# Substitutions in a nanobody designed against the exodeoxyribonuclease 7 small subunit

The target is the exodeoxyribonuclease 7 small subunit from Propionibrio's sequence below.

Target sequence: MAKPTSSTPETTPADADIPVADLSFEVALSELERLVRTMEEEQLPLETAIAAYRRGSELLGHCQQLLKEAEHKVQALENGILRDLDAPHGETR

Starting nanobody, numbered sequentially along the chain: QVQLVESGGGLVQVGGSLRLSCVVSGSVSIILFMGWYRQAPGKRREMVADIFLTGLILYAGSVKGRFTISRDNAKKTSYLQMNNVKPEDTGVYYCRLQDDEEYWGQGTQVTVSS

Co-folded model of the target and the binder:
Amino acid sequence: MAKPTSSTPETTPADADIPVADLSFEVALSELERLVRTMEEEQLPLETAIAAYRRGSELLGHCQQLLKEAEHKVQALENGILRDLDAPHGETR
Amino acid sequence: QVQLVESGGGLVQVGGSLRLSCVVSGSVSIILFMGWYRQAPGKRREMVADIFLTGLILYAGSVKGRFTISRDNAKKTSYLQMNNVKPEDTGVYYCRLQDDEEYWGQGTQVTVSS
């Protein structure tokens, strides 16, 4: 009986499609790789190939965004910015 | 151990309908896609339909508009609804699943009779 302690009011049903924006880097990359493999190995109808290409572009953009976020996080660690920028909170207001 | 169990195959008349099911047993991580493939005698195995984690569905041109793939993630089950079947739909239908690894079922025979 593990329940998320998230404060987000919105809960996606367990069986719902997962939006591209919610995918981890590894999952998004894996779906992209599978999609590309399907396009290479199968003779898809034009409309289907366009849909596959559009989704592939979306997945690629998401992966690129996640890499950019990771790069910024690494830069923050190297600069010590990851530590409390708000200074240690020892006071209550 | 992961196993894919297909069911629902059999004999169907031309123009008829048949529903295939594929149940995943065992412990899987995130299912990246589930799909159906088929192989007619003397032909290469071909993709019939794929459904991806994000909801993208791809159909082979030969079945688009006649077949519908769906899934029930809670039951770890994929379905292939085959409508208006034709003699060329005859073959062994294989369920396919990918998480970290790729899995195939043993196949279920579909025979379309006139």

All structures and binding changes described here are computational predictions, not laboratory observations.

## Trial 1: L53F and G55T

The starting design is the first reference. In its CDR2 loop, L53 rests against target I18 and forms a backbone-to-backbone hydrogen bond with it, while G55 only grazes target D17 and R55.

With L53F and G55T together, the design ranks far lower and has no reliable predicted pose. Both substitutions add bulk and may crowd the loop, but their effects cannot be separated.

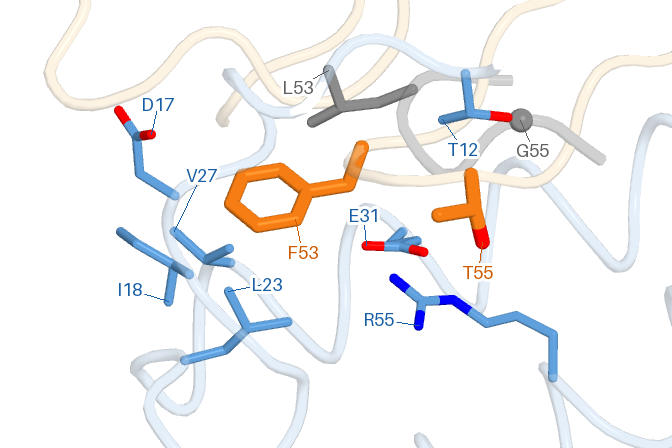
L53F and G55T with target D17, I18, L23 and R55, showing old side chains in gray, new ones in orange and target residues in blue. Only one of the repeated predictions is pictured each time, with dashes for its possible hydrogen bonds; a bond that most other predictions lack is treated as absent in the text.

## Trial 2: G55H

G55H alone puts an imidazole ring on the binder glycine that skims target D17 and R55.

The variant scores far below the reference, and its placement is uncertain. Glycine can adopt backbone angles that strain other residues, so histidine may distort the loop or simply lack room.

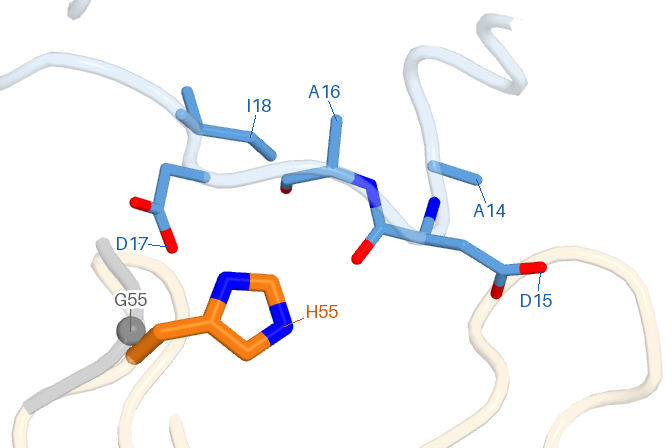
G55H with target residues A14 through I18.

## Trial 3: T54L

Binder T54, in CDR2, touches target V20, L23 and E31 and hydrogen-bonds to target E31 and R55. T54L swaps it for a larger, wholly nonpolar side chain.

This design is far inferior by the score, with no dependable pose. Threonine offers a methyl group to hydrophobic neighbors and a hydroxyl to charged ones. Leucine probably leaves those charges without a partner.

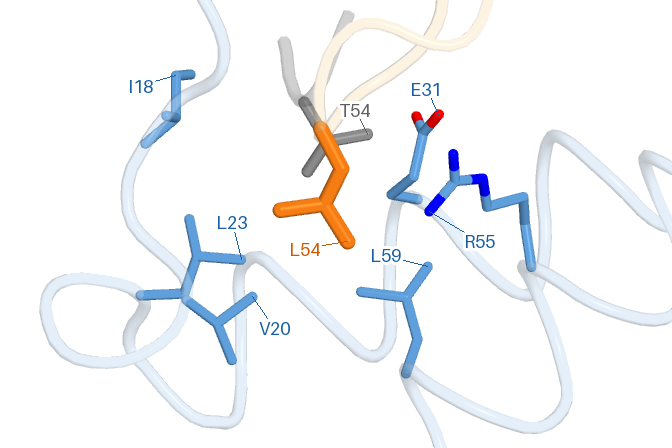
T54L with target V20, L23, E31 and R55.

## Trial 4: F52L

F52L removes the CDR2 aromatic ring that lies against target E31, R34 and L35.

The design falls far below the reference, and the model cannot place it with confidence. A flat ring can cover both a leucine and the aliphatic stems of charged residues, a surface that the smaller replacement probably cannot span.

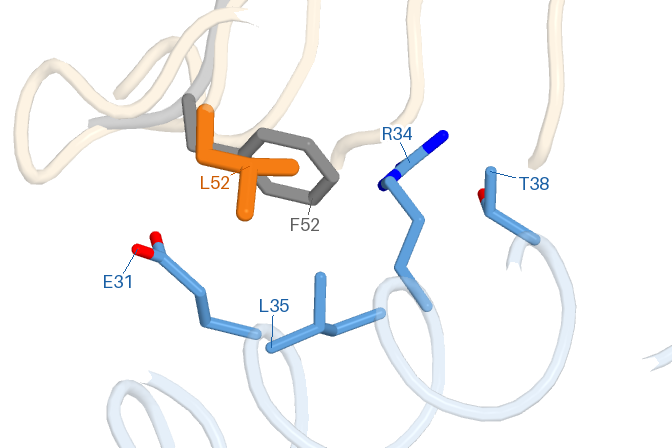
F52L with target E31, R34, L35 and T38.

## Trial 5: D50P and R96K

Binder D50, in CDR2, lightly contacts target R34 and T38. Binder R96, in CDR3, sits near the like charges of target R34 and R37. They become proline and lysine, respectively.

The pair ranks far lower and yields no trustworthy pose. Proline removes a negative charge near target R34 and may disturb the binder's strand, while lysine keeps the potential repulsion. Either substitution could be responsible.

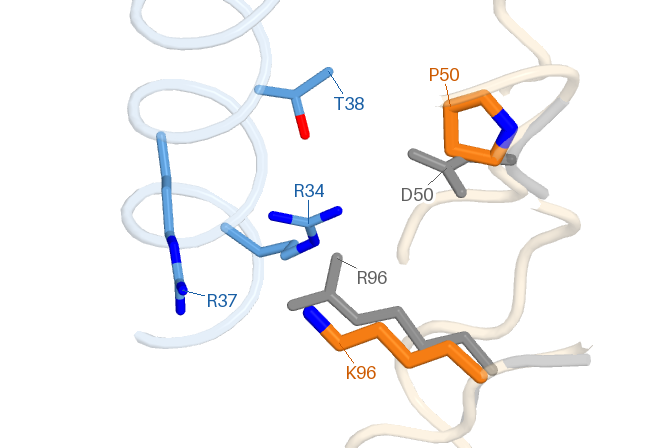
D50P and R96K, overlaid on the reference pose, with target R34, R37 and T38.

## Trial 6: L53W

L53W places the largest side chain at the binder position that touches and hydrogen-bonds to target I18.

It scores far below the reference, without a well-defined pose. The indole may be too large to fit while the two backbones stay paired.

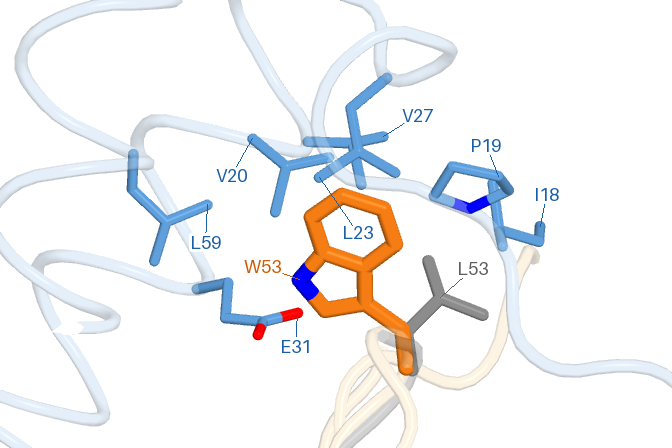
L53W, overlaid on the reference pose, with target I18, V20, L23 and V27.

## Trial 7: G55Y

G55Y brings a phenol ring to the binder glycine beside target D17 and R55.

By the score, the result is far inferior, and its docking is unresolved. As with histidine, crowding or backbone strain is a plausible cause.

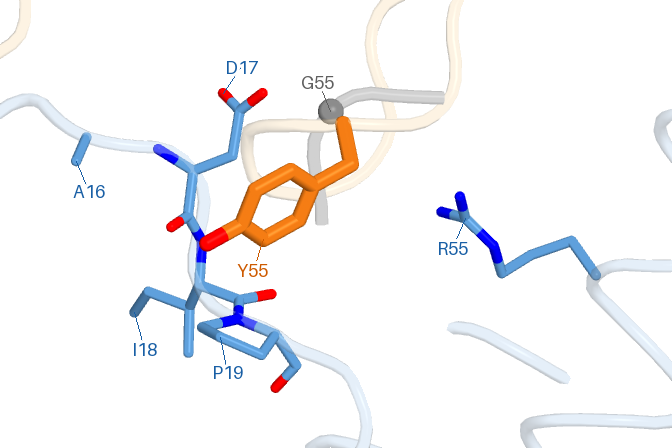
G55Y, overlaid on the reference pose, with target D17, I18 and R55.

## Trial 8: G55R

G55R gives the same binder glycine, which just brushes target D17 and R55, a flexible, positively charged side chain.

The variant ranks far lower, and no convincing pose emerges. Arginine could in principle pair with target D17, yet it fares like the rings. The shared problem seems to be the loss of glycine itself.

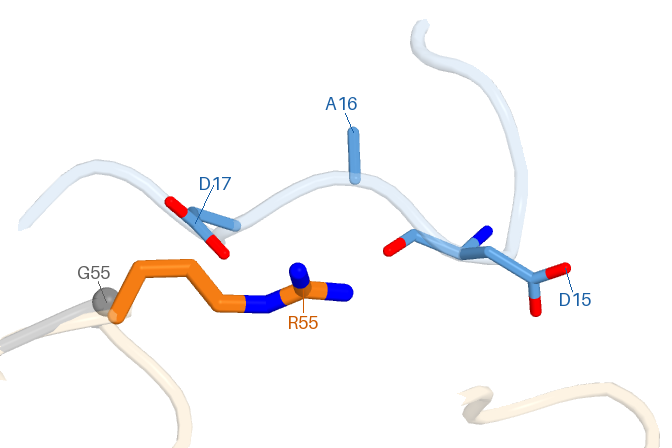
G55R, overlaid on the reference pose, with target D15, A16 and D17.

## Trial 9: L32V and E102D

Binder L32, in CDR1, touches target S30, and binder E102, in CDR3, has marginal contact with target R37. L32V and E102D shorten both side chains.

This design scores above the reference and replaces it. Binder V32 meets target E31 as well as S30, while D102 has no stable target contact. Elsewhere, binder L58 gains contact with target A52. The compact valine may sit more closely against the helix, although this trial cannot divide the credit.

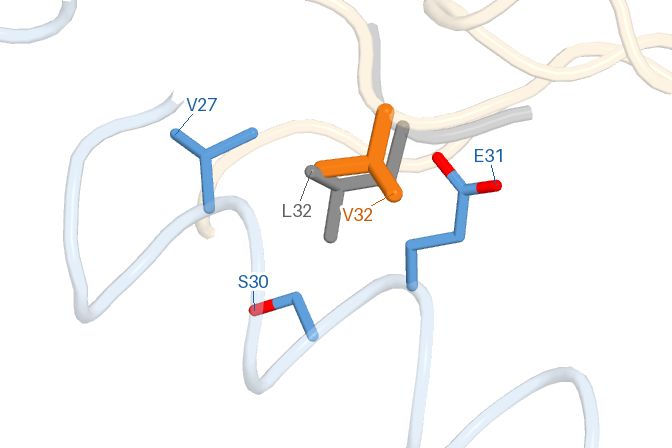
L32V with target V27, S30 and E31.

## Trial 10: I30V and F33A

In the binder's CDR1, I30 has no persistent target contact and F33 leans on target R34. I30V and F33A make both smaller.

The variant ranks higher and becomes the reference. Binder V30 now touches target V27, while A33 hardly reaches target R34. In the binder's CDR3, R96 settles against that arginine, and Q98 hydrogen-bonds to it and to the backbone of target S30. Binder L58 loses its contact with target A52. Removing the ring may let CDR3 approach, but neither substitution is tested alone.

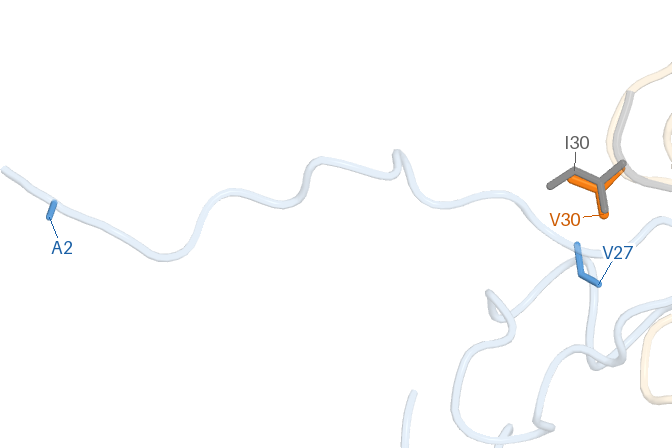
I30V with target A2 and V27.

## Trial 11: L53I

In the reference, binder L53 touches target I18 and L23 and keeps its backbone hydrogen bond to I18. L53I preserves its size but moves the branch next to the backbone.

The design is superior by the score and is carried forward as the reference. Binder I53 retains those interactions and adds target V27. Binder L58 regains target A52, while binder T54 loses a backbone hydrogen bond with target R55. Branching at the beta carbon favors an extended backbone, which may suit the pairing with target I18.

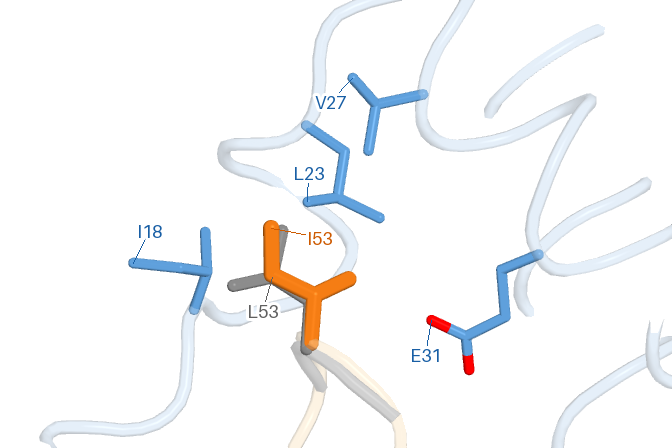
L53I with target I18, L23, V27 and E31.

## Trial 12: G35L and L58Y

Binder G35, in CDR1, grazes target R34, and binder L58, in CDR2, lies against target T48 and A52. G35L and L58Y enlarge both.

The design ranks far lower, and its pose shifts. Binder Y58 now meets target T38, E42 and L44, while binder L35 still only skims target R34. Binder D50 gains a hydrogen bond to target T38. However, the binder loses M47's backbone hydrogen bond to target E42, I53's contact with target V27 and R71's salt bridge with target D17. Added bulk at either site may push the nanobody out of register.

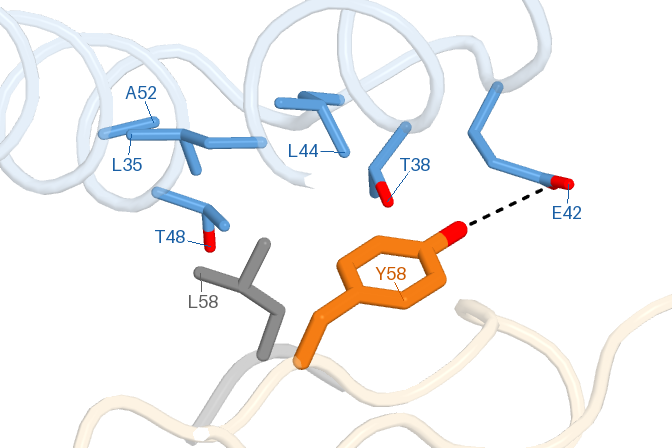
L58Y with target T38, E42, L44, T48 and A52.

## Trial 13: V32L

V32L restores the starting leucine where binder V32 touches target S30 and E31.

The reversal scores below the reference. Leucine contacts target V27 instead, and binder V30 and I53 both lose that residue. Binder Q98 also loses its hydrogen bond to the backbone of target S30. The longer side chain appears to displace its neighbors, which supports a role for valine in trial 9.

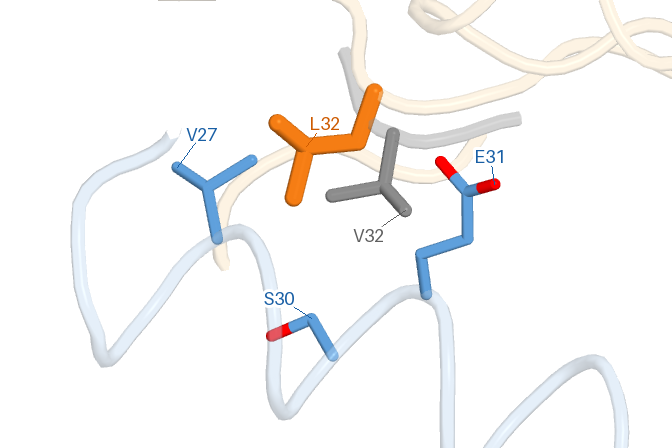
V32L with target V27, S30 and E31.

## Trial 14: I53V

Binder I53 touches target I18, L23 and V27. I53V trims one carbon while keeping the beta branch.

The two designs rank about level, and the reference keeps isoleucine. Valine retains the contact and backbone hydrogen bond with target I18 but no longer reaches L23 or V27. Those extra contacts therefore seem dispensable, and beta branching may better explain why isoleucine outranks leucine.

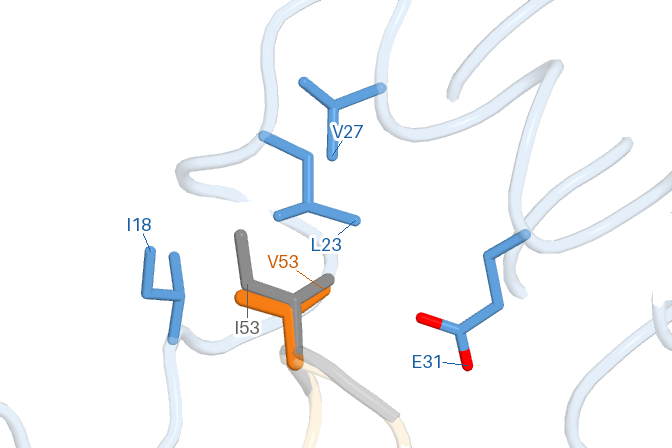
I53V with target I18, L23, V27 and E31.

## Trial 15: Y59D and D102H

Binder Y59, in CDR2, lightly brushes target P45 and T48, while binder D102 has no lasting target contact. They become aspartate and histidine, respectively.

The pair is inferior by the score. Binder D59 grazes target L44, P45 and T48, H102 makes no stable contact, and Q98 loses its hydrogen bond to the backbone of target S30. The substituted residues' own contacts do not explain the decline, so the effect may be indirect.

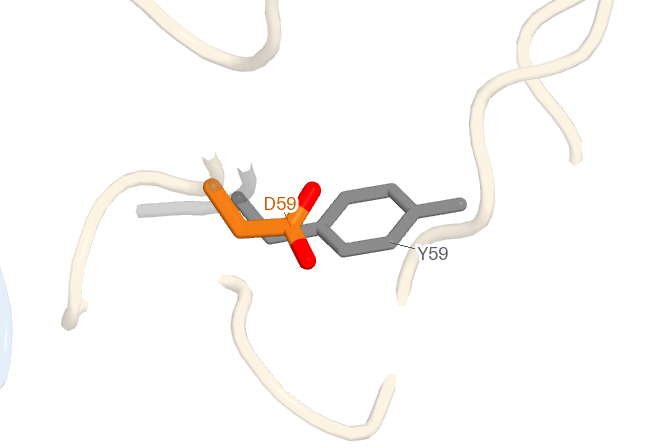
Y59D, with no target residue near enough to be drawn.

## Trial 16: F52L and L58H

Binder F52 covers target E31, R34 and L35, and binder L58 touches target T48 and A52. This trial combines F52L with L58H.

The variant scores far below the reference and cannot be docked reliably. F52L alone was similarly costly in trial 4, so the effect of histidine remains unknown.

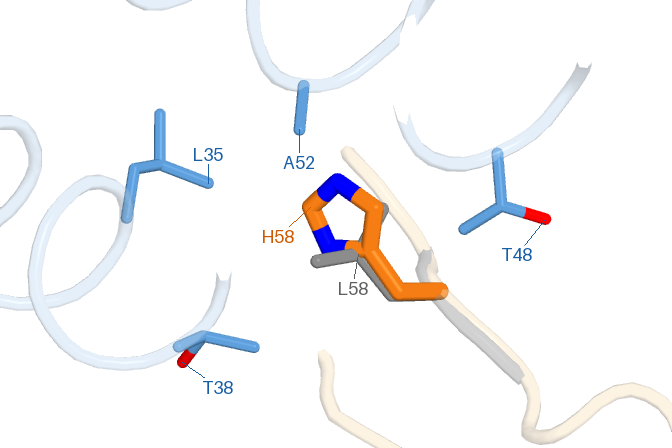
L58H, overlaid on the reference pose, with target L35, T38, T48 and A52.

## The final design

The best design comes from trial 11 and carries I30V, L32V, F33A, L53I and E102D. It ranks far higher than the start, and its interface is predicted with confidence.

Final sequence: QVQLVESGGGLVQVGGSLRLSCVVSGSVSVIVAMGWYRQAPGKRREMVADIFITGLILYAGSVKGRFTISRDNAKKTSYLQMNNVKPEDTGVYYCRLQDDEDYWGQGTQVTVSS

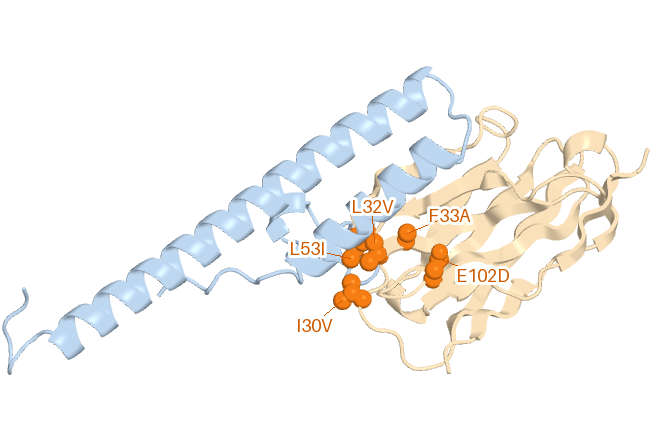
The final complex, with the target in pale blue, the binder in pale orange and side chains that differ from the start as orange spheres.

## What this target wants from a binder

The predictions favor an interface centered on the binder's CDR2. It has aromatic F52 over target E31, R34 and L35, a beta-branched isoleucine or valine at 53 pairing with target I18, small polar T54 bonding to target E31 and R55, and glycine at 55.

Around this core, binder L56 and L58 supply hydrophobic contacts, while binder D50 and R71 form salt bridges with target R34 and D17, respectively. None of these is tested alone. In CDR1, the predictions favor valine at 32 and the combination of V30 and A33, which accompanies hydrogen bonds from binder Q98 to target S30 and R34.

The modelled results argue against replacing binder G55, putting leucine at 52 or 54, adding a large ring at 53, or enlarging 35 and 58 together.